# Fitting a helical minibinder to RteC

How does a small protein cover a greasy surface that has charges along its rim? That was the problem posed by this site on RteC from Sphingobacterium, where helices displayed leucines, isoleucines and aromatic rings beside arginines and glutamates. Burying hydrocarbon generally pays, while stripping water from a charge comes at a cost.

The target sequence, possibly a single domain of the protein: MNGILALQLSFDLMIYDVHKVDYDPIKEIEAFWNHYVLDTISAHILQLLSTYLNGGLGENRLLKDEEMQEFATALYRVLIAYCIANHRNIDLRKMQLSAQAEERIGKELELSRKVAEFFGRLSK

The starting minibinder, 66 residues long: SAKEELEKLKSFLEAMKVMFLEILEVFKEILGKTEETKARLEQEIKNTKSFFDDAIKMVEDLIKEV

In silico complex, binder last:
């Protein structure tokens, strides 16, 4: 329950940011993808769900509590930016990722990614 | 209420699903320079859809229990 309240508060605080004159939803979306690794996002979301539903009980944690809060905040921030971009009919193809982010995403896609070794196996 | 909070979680997951699928389609256009990269992005889109569908189903089942 405390995790749900923290997520709601983060969402409410970010709504105030979108009213700034210099708010740019494309830059918010770029910032998310310049920072977070494509390969691990679903694992981070699973960790958020586990924390939310179980009160933080599991020990299969990829992120510390502080890092989980930062990821949840970033996720709300990018979701709001995405909604604003759609409302304003902004073309998301104008997104410009950093060179490091483009290289990282390209490598992830080539390696056929996805948690395979980490979770893949799982039940014995 | 617990049901109300789970409905908010479901709505959040649904919004994330829509956003991530669209962003991956954009990545296919801006990063998909070869057919191999496009195919891998298409697979990632399928994986992402399945992930969110599974997560949403789990929350839906929890809502029914409440």
């Amino acid at each position: 329950m405390n995790g749900i309240l923290a997520l709601q508060l983060s969402f409410d605080l970010m709504i105030y940011d979108v009213h700034k004159v210099d708010y740019d939803p494309i830059k918010e979306i770029e910032a998310f993808w310049n920072h977070y690794v494509l390969d691990t996002i679903s694992a981070h979301i699973l960790q958020l769900l586990s924390t939310y539903l179980n009160g933080g009980l599991g020990e299969n944690r990829l992120l510390k509590d502080e890092e989980m809060q930062e990821f949840a905040t970033a996720l709300y921030r990018v979701l709001i930016a995405y909604c604003i971009a759609n409302h304003r009919n902004i073309d998301l193809r104008k997104m410009q990722l950093s060179a490091q982010a483009e290289e990282r995403i390209g490598k992830e896609l080539e390696l056929s990614r996805k948690v395979a070794e980490f979770f893949g196996r799982l039940s014995k | 209420s617990a049901k109300e909070e789970l409905e908010k979680l479901k709505s959040f997951l649904e919004a994330m699903k829509v956003m991530f699928l669209e962003i991956l389609e954009v990545f296919k256009e801006i990063l998909g320079k070869t057919e191999e990269t496009k195919a891998r992005l298409e697979q990632e889109i399928k994986n992402t859809k399945s992930f969110f569908d599974d997560a949403i189903k789990m929350v839906e089942d929890l809502i029914k229990e409440v």

Every structure here was computed, so read each effect on binding as a prediction rather than a measurement. Each trial mutated the best binder so far, which we will call the incumbent.

## 1. M19R

We begin with M19R, whose computed outcome against the starting design was strongly negative for binding. On the binder's first helix, M19 had nestled against target V78, L79 and Y82, whereas the variant could not be placed reliably on the target. The likely trouble was a charge forced into a nonpolar patch. M19 stayed.

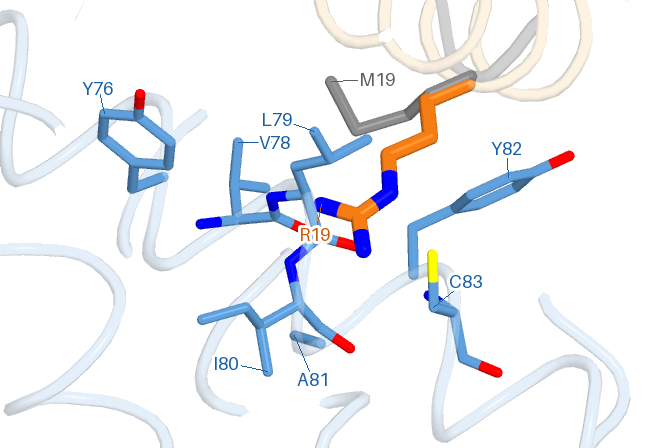
M19R, laid onto the earlier design's pose near target V78, L79 and Y82, with the old side chain gray, the new one orange and target residues blue. Dashes in these pictures mark polar contacts in a single prediction; a bond that most other predictions lack is treated as absent in the text.

## 2. F12L

Of the incumbent and the F12L variant, neither was predicted to be the better binder. F12, on the first helix, had reached target L75, Y76 and L79, and leucine kept only Y76. Meanwhile, binder F20 picked up target I45 and binder E44 picked up target L109, which may have compensated. The incumbent stood.

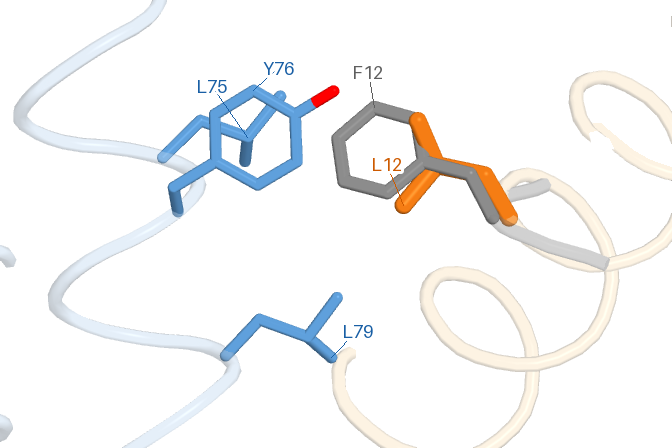
F12L beside target L75, Y76 and L79.

## 3. K8R and F27K

The predicted effect of K8R with F27K on binding was severely detrimental. Both sat on the first helix, where K8 had no steady partner but F27 lay against target W33, M95, L97 and I105. No dependable pose emerged for the variant. Swapping a ring for a charge in that hydrophobic cluster was a plausible cause, though neither mutation was tested alone. Both were dropped.

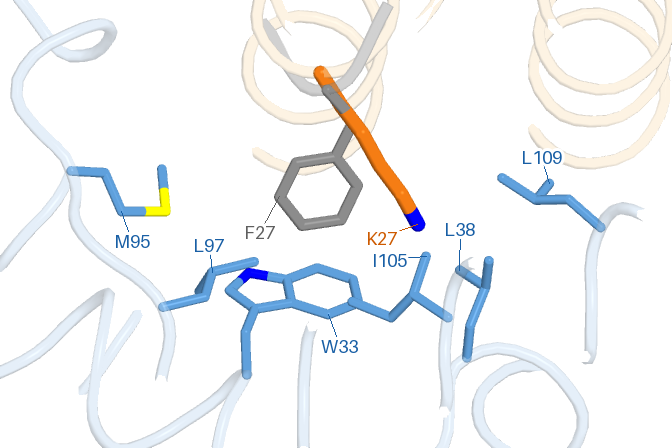
F27K, laid onto the earlier design's pose among target W33, M95, L97 and I105.

## 4. R40Y and F52G

Engineered into the incumbent, R40Y and F52G greatly loosened predicted binding. On the binder's second helix, R40 had leaned on target L109 and R113, and F52 on target I45; afterward, the binder's placement was uncertain. Glycine removes a side chain and tends to destabilize helices, but this pairing could not apportion the blame. Neither was kept.

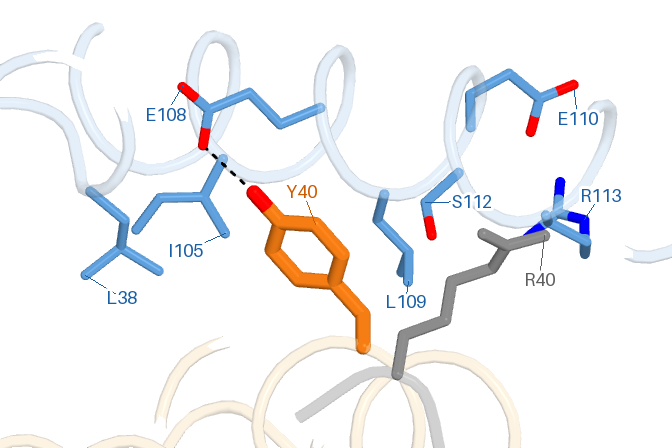
R40Y near target L109, E110 and R113.

## 5. M16L

Taken alone, the M16L variant was expected to bind more tightly than the incumbent. This first-helix position touched target L75 before and after, while binder V18 lost its contact with target Y82, so the contacts did not explain the gain. Perhaps leucine, being less flexible than methionine, gave up less freedom on burial. M16L was carried forward.

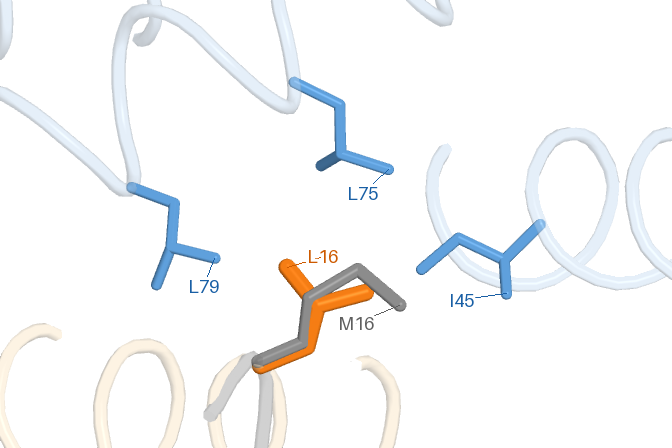
M16L with target I45, L75 and L79.

## 6. E22Q

Computed against the new incumbent, E22Q came out negative for binding. E22, on the first helix, had rested against target Y82 and formed a hydrogen bond with it. Glutamine instead bonded to target N86 and touched target L92. A carboxylate accepting a bond from the tyrosine hydroxyl was apparently worth more than this neutral replacement. E22 remained.

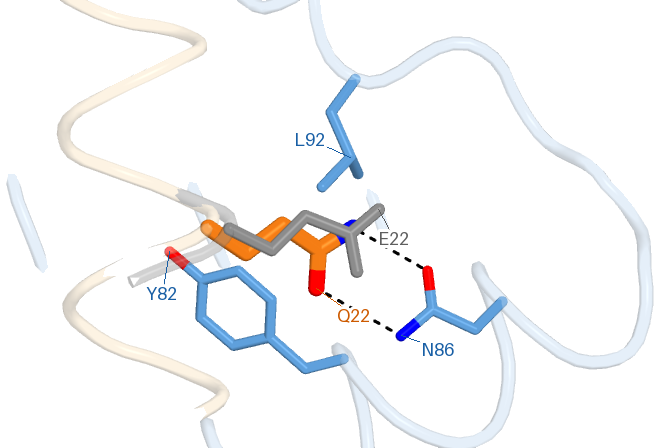
E22Q beside target Y82, N86 and L92.

## 7. F12I

Between the incumbent and the F12I variant, the better predicted binder was the incumbent, which stayed. Isoleucine kept target Y76 and lost L75 and L79, just as leucine had, so that loss alone could not explain the result. Elsewhere, target L53 traded binder L9 for M58, and binder F51 left target S42. Isoleucine branches next to the backbone, which may have shifted how the first helix sat.

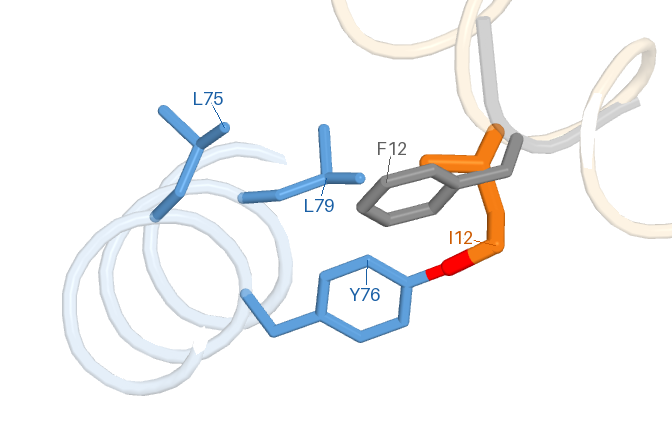
F12I beside target L75, Y76 and L79.

## 8. D54F and L62K

The modelled effect of D54F with L62K on binding was favorable. On the second helix, D54 had lacked a steady partner, and phenylalanine now reached target L46. Lysine at 62 preserved leucine's contact with target L53, although binder L9 lost its own. The ring may have buried more nonpolar surface, and lysine may have offered its hydrocarbon stem while leaving its charge in water. The credit belonged to the pair, and both entered the incumbent.

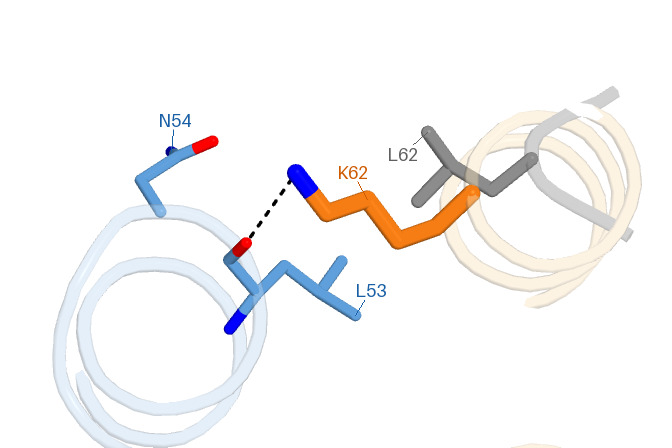
L62K next to target L53 and N54.

## 9. E22D

Built into the incumbent, E22D preserved predicted binding. The shorter acid retained both the hydrogen bond and the packing with target Y82, though binder F27 lost target I105. Set beside the glutamine result, this suggested that a carboxylate engaging the tyrosine mattered more than side-chain length. The incumbent kept E22.

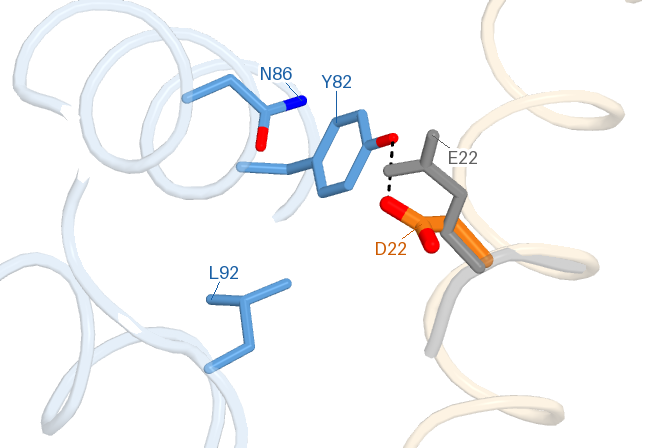
E22D beside target Y82, N86 and L92.

## 10. V26Y and R40Y

Taken together, V26Y and R40Y were expected to make binding far weaker. At first-helix position 26, tyrosine met target L92 and R93, as valine had. At position 40, tyrosine lost target L109 but lay against target R113, ending a close approach of positive charges. These contacts did not account for so large a drop, although crowding by a bulky ring was conceivable. The pair was set aside.

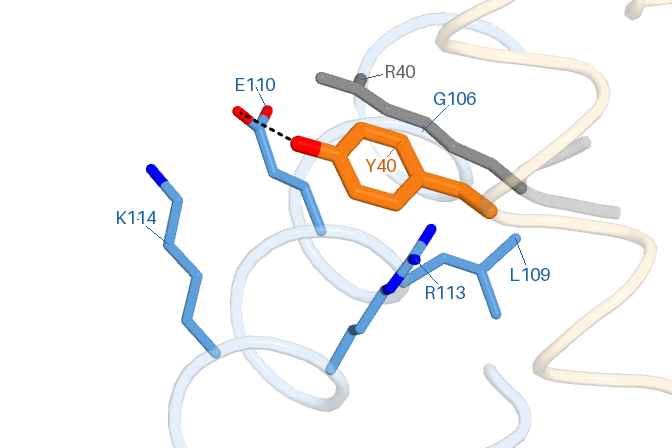
R40Y with target L109, E110 and R113.

## 11. F20N and F51V

For F20N with F51V, the computed outcome was sharply negative for binding. F20, on the first helix, had fitted among target F32, W33, I41 and L75, whereas asparagine merely grazed W33 and I41. On the second helix, valine at 51 kept target S42 and L46 but lost I45. Binder F27 also shifted from target I105 to L38, and binder E44 neared the like-charged target D39. Lost hydrophobic burial at either position could have contributed, and both rings stayed.

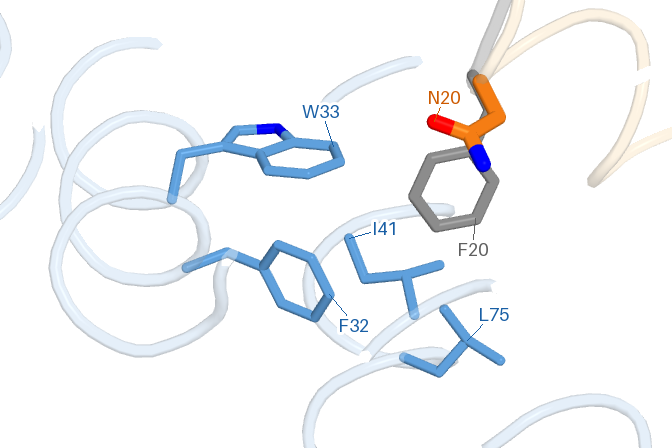
F20N among target F32, W33, I41 and L75.

## 12. E5F

Of the incumbent and the E5F variant, neither came out ahead in predicted binding. Near the start of the first helix, E5 had only brushed target I4, Y52 and L57. Phenylalanine settled against target Y52, but a contact at the edge of the site may have been too exposed to add much. It was not adopted.

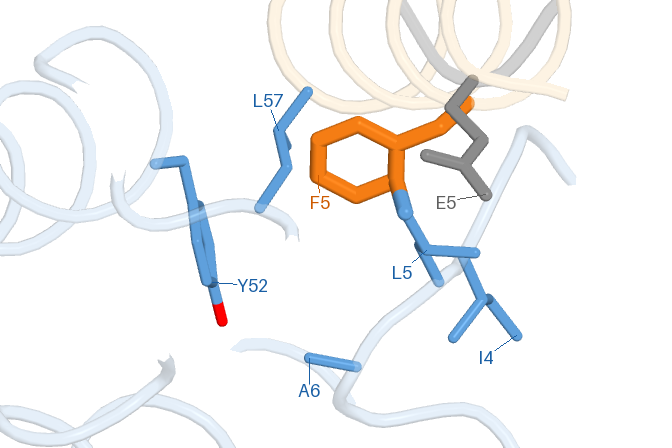
E5F near target I4, Y52 and L57.

## 13. L9W and V26E

The effect of L9W with V26E on modelled binding was highly detrimental. On the first helix, tryptophan kept leucine's partners, target L49 and Y52, and added I4 and L48. Glutamate at 26 retained target L92 and R93 and formed a salt bridge with the latter, but also approached the negative target D91. Binder I30 gained target M95, and binder V59 gained target L49. Strain around the large ring or repulsion between the acids may have outweighed these additions. The incumbent held.

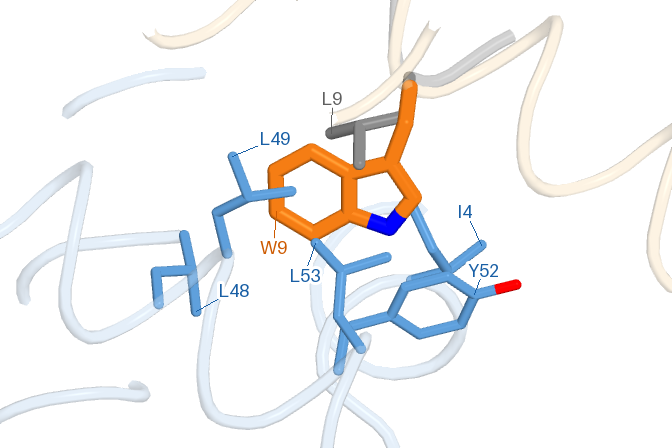
L9W among target I4, L48, L49 and Y52.

## 14. V18M and R40Y

Introduced together, V18M and R40Y left predicted binding about the same. First-helix position 18 only skimmed target Y82 with either side chain. Tyrosine at 40 kept target L109 and also lay against E110 and R113. Its tolerance here cast suspicion on F52G and V26Y in the earlier pairs, without isolating either. Nothing was carried forward.

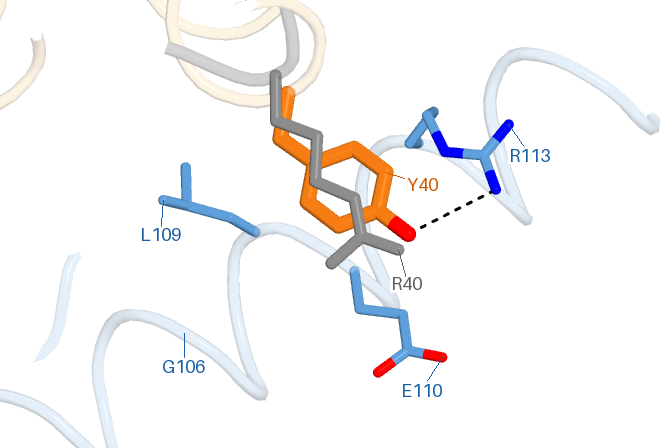
R40Y beside target G106, L109, E110 and R113.

## 15. R40G

On its own, R40G was expected to give tighter binding than the incumbent. Arginine had touched target L109 while holding its charge near target R113, and glycine hardly reached either. Relief of repulsion was a reasonable inference, but an incomplete one, since tyrosine had also removed the charge without a gain. Its bulk or its companion mutations may have masked the benefit. R40G joined the incumbent.

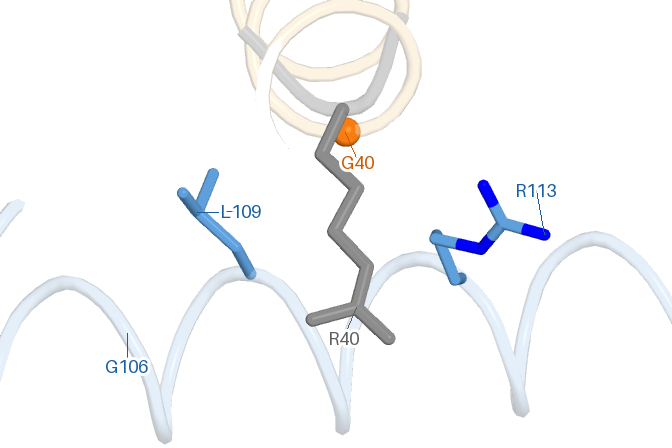
R40G near target G106, L109 and R113.

## 16. F12L and L13M

Computed against that incumbent, F12L with L13M was flat for binding. On the first helix, position 12 kept target Y76 and lost L79, while position 13 stayed on target L49. Binder L9, I30 and M58 gained target L53, M95 and L46, respectively, so small adjustments may again have made up for the missing ring. The incumbent was unchanged.

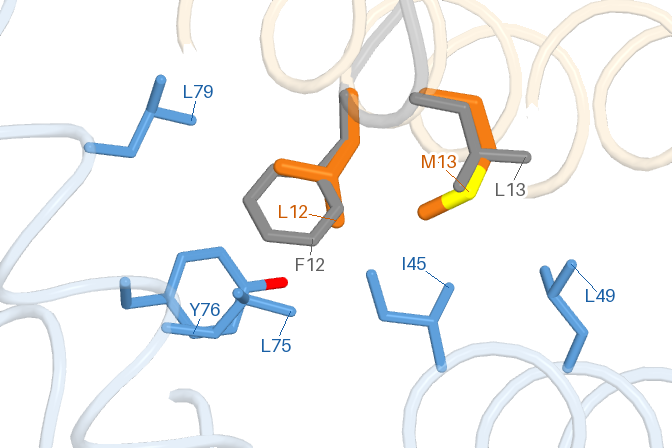
F12L and L13M with target I45, L49, L75, Y76 and L79.

## 17. E44P

Between the incumbent and the E44P variant, the predictions preferred the incumbent as a binder. E44, on the second helix, had touched target L38 and L109, close to the like-charged target E108. Proline met target L109 and S112, and binder E29 lost its packing against target R93. Proline lacks the backbone hydrogen that a helix uses for bonding, which probably cost more than removing the charge saved. E44 stayed.

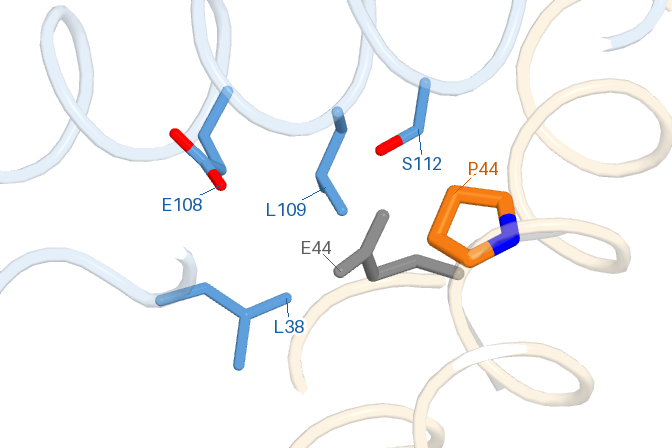
E44P among target L38, E108, L109 and S112.

## What this surface asked of a binder

The best design came from trial 15 and carried M16L, R40G, D54F and L62K. Its modelled interface was confident, and its predicted binding was far better than that of the starting design.

Its sequence: SAKEELEKLKSFLEALKVMFLEILEVFKEILGKTEETKAGLEQEIKNTKSFFDFAIKMVEDKIKEV

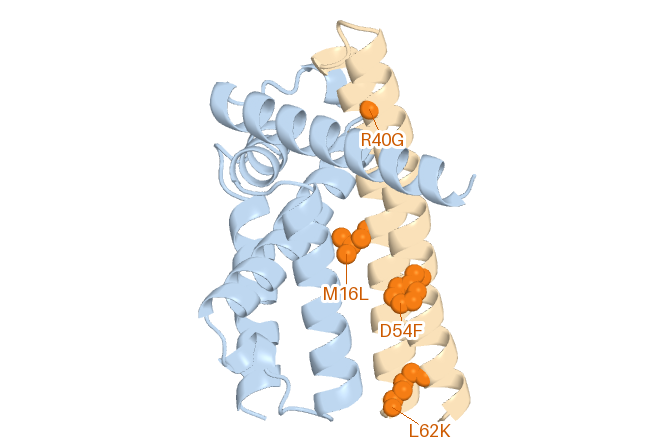
The whole final complex, with the target pale blue, the binder pale orange and the side chains that differ from the start as orange spheres.

So what should we take away? The predictions favored a hydrophobic stripe along the binder's first helix: L16 and M19 against the target helix bearing L75 and L79, then F20 and F27 around target W33. On the second helix, F51 and F52 covered target I45. The case for those four rings rested on contacts and paired mutations. So did the case for binder F54 and K62, and F54 showed no steady target contact in the final model.

At the rim, the predictions favored an acid of either length at binder position 22, facing target Y82, and glycine over arginine at position 40, facing target R113. Binder V26 and the salt bridge from binder E29 to target R93 remained in place. Position 12 accepted phenylalanine or leucine but fared worse with isoleucine.

They disfavored variants that put charged or polar groups into the hydrophobic stripe, proline into the second helix or, in the pairs tried, tyrosine or glutamate at position 26. Extra contacts alone did not ensure better predicted binding. The preferred designs kept the center nonpolar and matched the chemistry of the rim.